User: A helix of my target, a gamma-glutamylcyclotransferase AIG2-like domain-containing protein, presents a tryptophan to a 79-residue minibinder. How do the two meet?

Target: MSDAPFFVYGTLLPDQPNFRLWKDSISRMEYGRIKDCQLFDMGAYPMLVESKEKYVHGMLVFVIPEHTDEMVRIIDELEGYDPEKHGESAYNREMREVELESGKTVTAWVYLGHKKYIVQEKPVPGGKWAKHVAKKKREHQDWWEDTDTVAGLHRK

Starting binder: MSEVQEIIKEIKKIIKEDKNLTSIQKMFFQQALYEFFVEKGYSGDEKAIKELKEKILKTAKEISKDPEFLEKVEKVLSR

In silico complex, binder last:
């Protein structure tokens, strides 16, 4: 498996509902942004899509090498990515360049959706999911705190 | 927990456990449930429950023609 990090922008971020799935498998994290992408609010979680001259902020996450294969499997399942059913996957795992605060770029895995799946466009301001979620109603938190349904549609 | 919350919880489980829905289909269903929940999730009146059941049934039929899936959904809604 590639040693490339993951770029994450949503529920896998620190202090987000799915961070617990990999918090013990992370060797390090760095802030980054991805160019020519835009983030949309799908309700409980965001969707990242290609969008020229837009940016999305998130984290580059480097997995402990011995944990990489298991984490790819778990996160693919969480995101609903099936490499044998690309046309039926809402998110596809793709390689993209991510810009660090230093100005350097790193190639990373990213889960990318498509604008065609966005019925009502709700852009996430500034491409910053965590800040956006902090402004959501209490019902958002209650949605994630229901333990029978937190693993949701994607084995969270 | 409100009756709206209970119905949504049961439908989420059916969607999660279904092996034939694509992740695209699951995403659309979850989005519809989430939007109803944040708008009316704590409503306990019969109008909100009726609206939820109608929304769930309509959404289920739009995303799937699998009779086993639809039967499971309808069983929850007939309670």

Reply: That is the target's Trp143, contacted by binder Lys12 in helix 1 and Leu33, Tyr34 and Phe37 in helix 2. The start of helix 2 meets the target's Glu88, Ala90 and Tyr117. All structures and binding effects here are computed, not measured.

User: The first round is Y34R+F37H+V38L. Binder Tyr34 hydrogen-bonds to target His140 and the Gly43 backbone, Phe37 rests against target Glu139, Asp142 and Trp143, and Val38 grazes Glu139. Would this be an improvement?

Reply: No, a predicted setback. The binder shifts: Arg34 forms a salt bridge with target Asp41 but nears Lys122 and Lys136, His37 hydrogen-bonds to Trp143, and Leu38 grazes Lys122. Binder Lys12 and Leu33 leave Trp143. Charge repulsion and lost packing may both contribute.

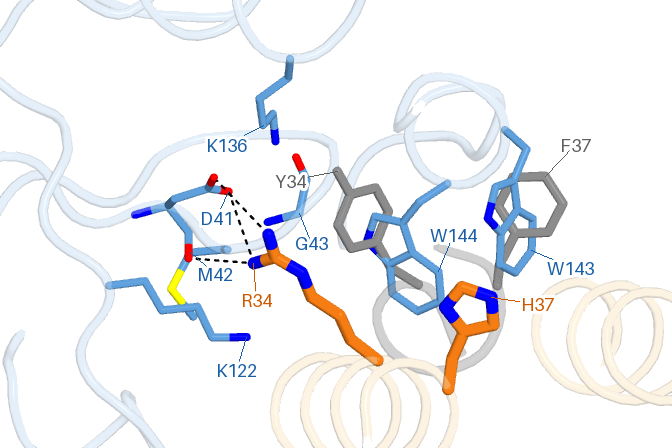
Y34R+F37H near target Asp41, Lys122, Lys136 and Trp143, with old side chains gray, new ones orange and target residues blue. The close-ups each come from a single predicted structure, whose polar contacts are dashed; the text follows the consensus of the predictions, so the two can differ.

User: Binder Lys9, in helix 1, only brushes target Asp146. After K9Y, is binding more or less avid?

Reply: Apparently neither; predicted binding looks unchanged. Tyrosine also just brushes Asp146, probably too lightly to matter. The starting sequence remains the working design.

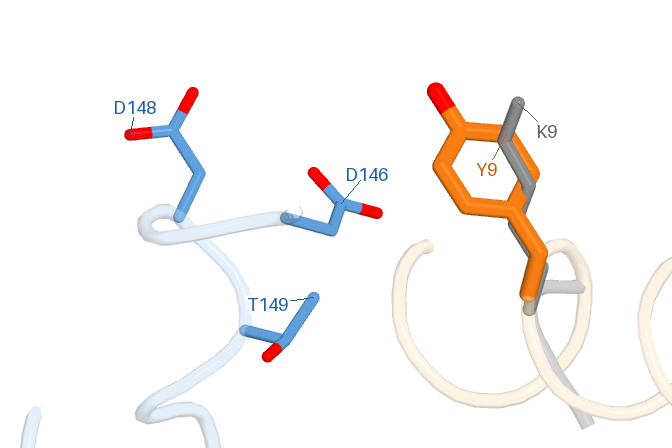
K9Y with target Asp146, Asp148 and Thr149.

User: Binder Gln31, in helix 2, lies against target Met42. Does Q31M reduce the hold?

Reply: Yes, the predicted hold is greatly reduced, and the binder cannot be placed reliably. The polar amide may matter, though its contact does not explain so large a loss.

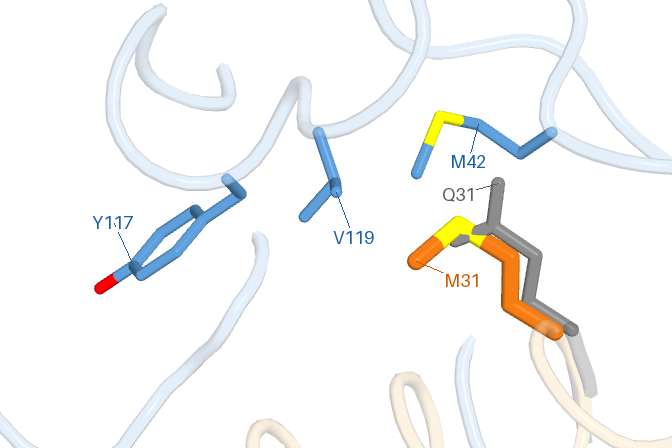
Q31M with target Met42, Tyr117 and Val119.

User: Binder Ile8 grazes target Trp143, Leu33 presses against it, and Ile24 nestles among target Glu88, Ser89, Ala90 and Tyr117. Would I8V+I24T+L33F improve the working design?

Reply: No, a large predicted setback. Val8 has no lasting contact, Thr24 keeps only Tyr117, and Phe33 stays on Trp143. Binder Ser23 loses its bond to Ala90, and Phe37 leaves Glu139 and Asp142. Polar threonine may pack poorly, or the added ring may displace Phe37; neither effect is isolated.

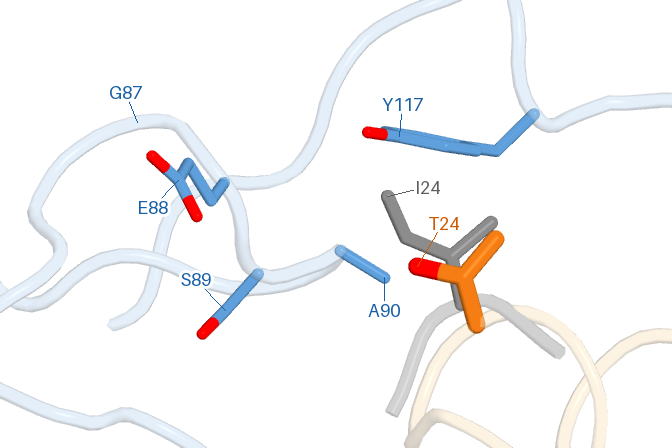
I24T with target Glu88, Ser89, Ala90 and Tyr117.

User: Binder Phe37 spans target Glu139, Asp142 and Trp143. After F37L alone, does it bind more or less avidly?

Reply: Less avidly, the prediction suggests. Leu37 reaches only Trp143, the binder repositions, and its Tyr34 loses the bond to target Gly43 and contact with Ala44. A broad, flat ring probably covers this target helix better.

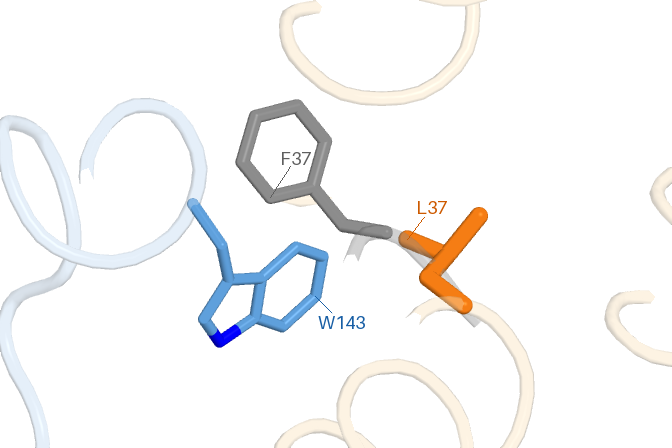
F37L beside target Trp143, with the old binder laid onto the new pose.

User: Binder Thr22, in the loop between the helices, touches target Glu88, while Leu33 and Phe37 meet Trp143. Does T22K+L33I+F37R reduce the hold?

Reply: Yes, the modelled hold falls sharply, with no dependable arrangement to inspect. Losing the Phe37 ring plausibly contributes, as with F37L, but the other substitutions could too.

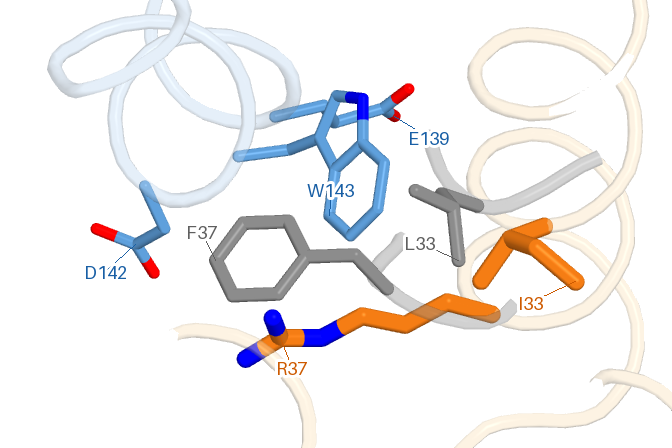
L33I+F37R with target Glu139, Asp142 and Trp143.

User: Binder Ser23, at the start of helix 2, hydrogen-bonds to the target backbone at Gly80, Glu88 and Ala90. Would switching to S23N help?

Reply: No, a computed setback. Asn23 retains only its bond and packing with Gly80. The short serine hydroxyl seems to fit this cluster of backbone groups better than a longer amide.

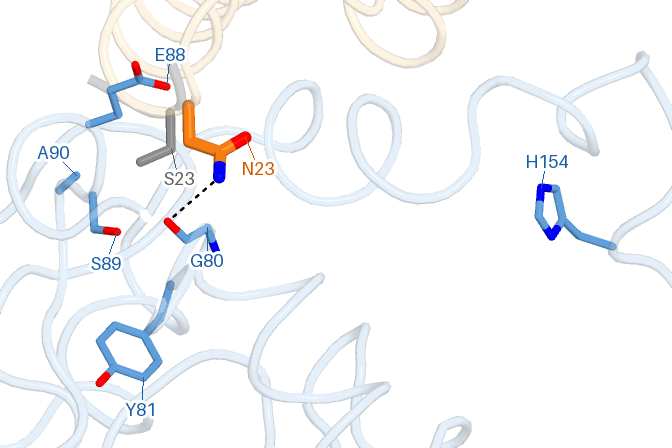
S23N with target Gly80, Glu88 and Ala90.

User: Binder Phe28, in helix 2, leans on target Tyr117. After F28I, is binding more or less avid?

Reply: Neither, as modelled, so Phe28 stays. Ile28 makes no persistent contact, and binder Ile24 and Met27 leave target Ala90. The ring appears dispensable in this design.

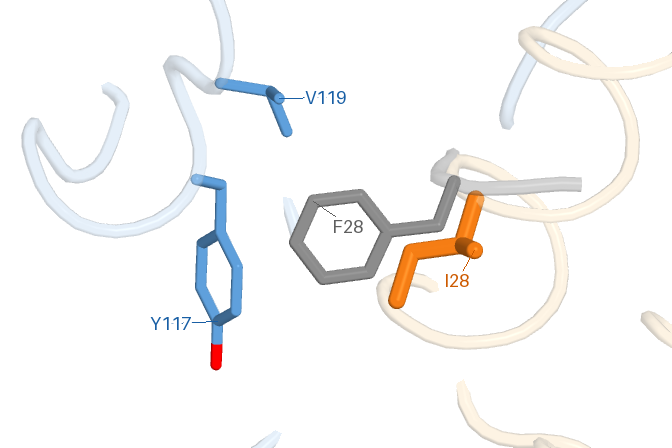
F28I with target Tyr117 and Val119.

User: Binder Lys16, in helix 1, touches target Gly152. In helix 2, Ile24 meets target Glu88, Ser89, Ala90 and Tyr117, and Lys26 grazes Leu153. Does K16Y+I24V+K26N reduce the hold?

Reply: No, the predicted hold becomes firmer, and this becomes the working design. Tyr16 lies against target Arg155, Val24 keeps Ala90 and Tyr117, and Asn26 contacts Leu153 and hydrogen-bonds to its backbone. Binder Glu39 also gains a salt bridge with target Lys122. Closer engagement of the target's tail may help, though no single substitution can be credited.

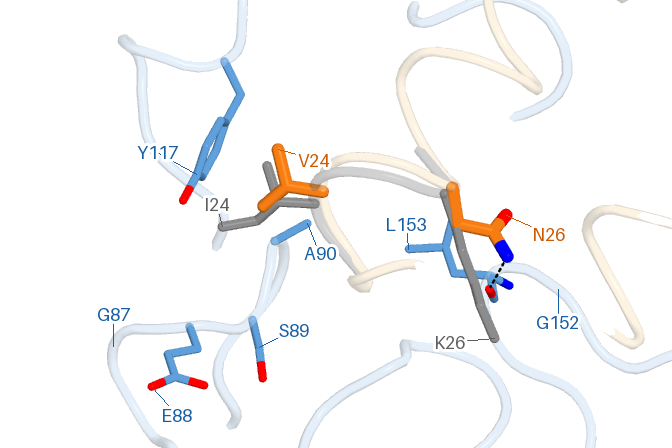
I24V+K26N with target Ala90, Tyr117, Gly152 and Leu153.

User: Binder Tyr34 now sits among target Gly43, Ala44, His140 and Trp143, hydrogen-bonding to Lys136 and His140. Would Y34L improve matters?

Reply: No, a major predicted setback, with no trustworthy placement. Leucine lacks both the ring and the hydroxyl, which probably let tyrosine bridge the target's loop and helix.

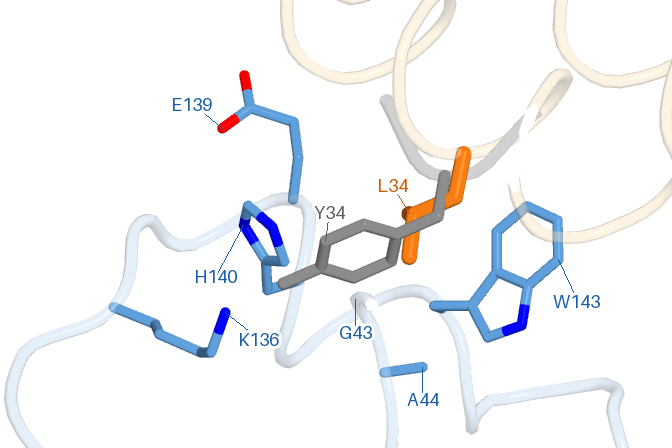
Y34L with target Gly43, Ala44, Lys136, His140 and Trp143.

User: Binder Tyr16 touches target Arg155, while Asn26 and Gln30 bond to the target backbone at Leu153 and Gly152, respectively. After Y16K+N26K+Q30L, is binding more or less avid?

Reply: Less avid, by prediction. Lys16 returns to Gly152, Lys26 skims target Leu153 and His154, and Leu30 contacts Trp143 and Gly152. The new packing apparently cannot replace the lost backbone bonds and tyrosine contact.

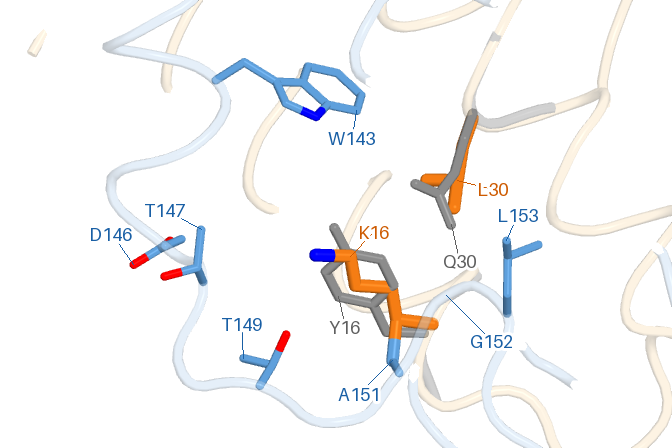
Y16K+Q30L with target Trp143, Gly152 and Leu153.

User: Binder Met27 nestles among target Met42, Met47, Ala90, Tyr117 and Leu153; Tyr16 meets target Arg155, and Val38 meets Glu139 and His140. Does Y16W+M27I+V38H reduce the hold?

Reply: Yes, the expected hold is reduced. Trp16 moves to target Asp148 and His154, Ile27 reaches only target Ala90 and Tyr91, and His38 keeps Glu139. Branched isoleucine may fill the hydrophobic patch less well than flexible methionine, although the other substitutions confound this.

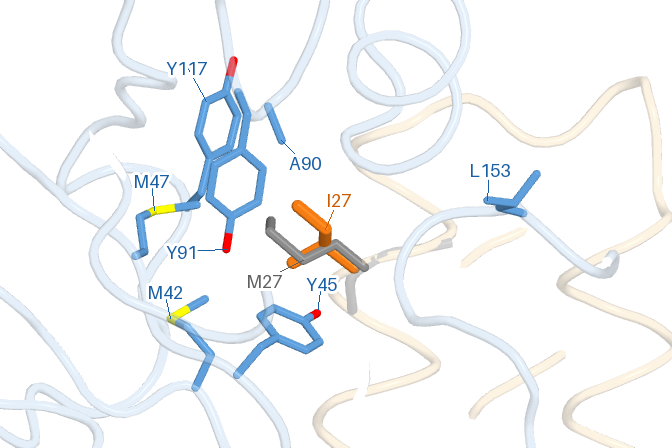
M27I with target Met42, Met47, Ala90, Tyr91 and Tyr117.

User: Binder Asn26 and Gln30 bond to the backbone of the target's tail, and Tyr34 to target Lys136 and His140. Would N26I+Q30R+Y34F be an improvement?

Reply: No, a severe predicted setback, leaving the binder's position uncertain. Removing the amides and hydroxyl together probably costs hydrogen bonds, but the hydroxyl's own share is unknown.

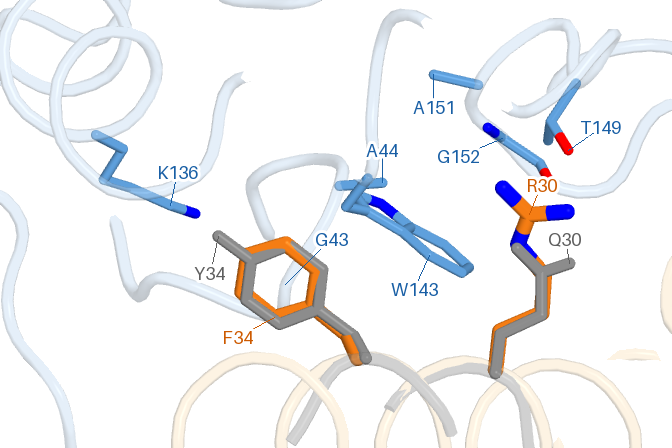
Q30R+Y34F with target Gly43, Lys136, Trp143 and Gly152.

User: Binder Thr22 now grazes target His154, while Ser23 and Asn26 bond to the target backbone at Ala90 and Leu153. After T22S+S23N+N26K, is binding more or less avid?

Reply: Apparently neither; computed binding is similar, so the working design stands. Ser22 and Lys26 lack stable contacts, and Asn23 bonds to the target's Gly80 backbone. Gains elsewhere, including binder Ile8 against target Trp143, may compensate. Asn26 thus seems nonessential.

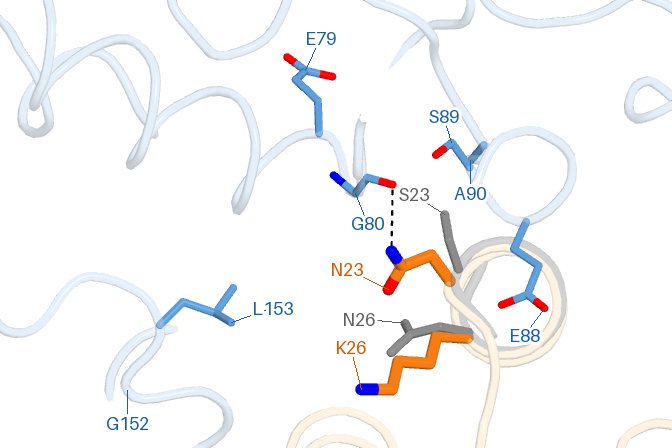
S23N+N26K with target Gly80, Ala90 and Leu153.

User: Does S23N alone, replacing the serine bonded to target Ala90, reduce this working design's hold?

Reply: No, the predicted hold is unaffected, and Ser23 stays. Asn23 trades the Ala90 backbone bond for one to Gly80. Serine has a wider network to lose in the starting design, which may explain the penalty there.

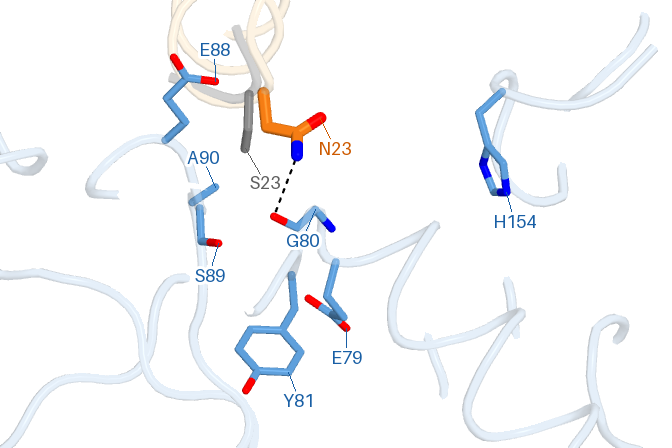
S23N with target Gly80, Glu88, Ala90 and His154.

User: Binder Lys13, in helix 1, has no consistent target contact. Would K13N improve the working design?

Reply: Yes, a predicted improvement, and it is kept. Asn13 hydrogen-bonds to target Asp148. Binder Ile8, Lys12 and Tyr16 gain packing against target Trp143, Thr147 and Thr149, respectively, though Asn26 loses its packing with Leu153. The shorter side chain may let helix 1 settle against this stretch.

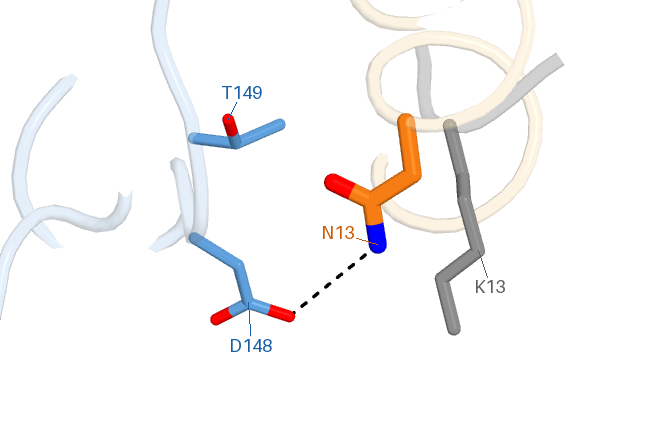
K13N with target Asp148 and Thr149.

User: Which design is best overall?

Reply: The one carrying K13N+K16Y+I24V+K26N. It is predicted to bind far better than the start, with a confidently modelled interface.

Final binder: MSEVQEIIKEIKNIIYEDKNLTSVQNMFFQQALYEFFVEKGYSGDEKAIKELKEKILKTAKEISKDPEFLEKVEKVLSR

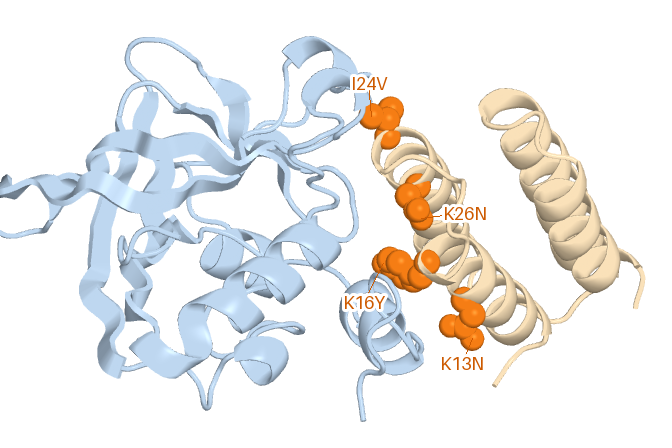
The final complex, with the target pale blue, the binder pale orange and the side chains of K13N+K16Y+I24V+K26N as orange spheres.

User: What does this target want from a binder?

Reply: The predictions favor aromatic side chains around target Trp143: binder Tyr34, reaching Gly43 and Ala44 while bonding to His140, and Phe37, covering Glu139 and Asp142. They argue against leucine at either position and against methionine in place of Gln31.

Earlier in helix 2, they favor a small hydrogen-bonding serine at 23, with asparagine tolerated only in some backgrounds. More tentatively, they favor hydrophobic valine or isoleucine at 24 and flexible methionine at 27, facing target Ala90 and Tyr117.

Along the target's tail, they favor Asn13 opposite Asp148, while support for binder Tyr16 and Gln30 comes only from combined substitutions. Binder positions 9 and 28 each tolerate the replacement tried, but removing the hydrogen-bonding groups at 26, 30 and 34 together is disfavored.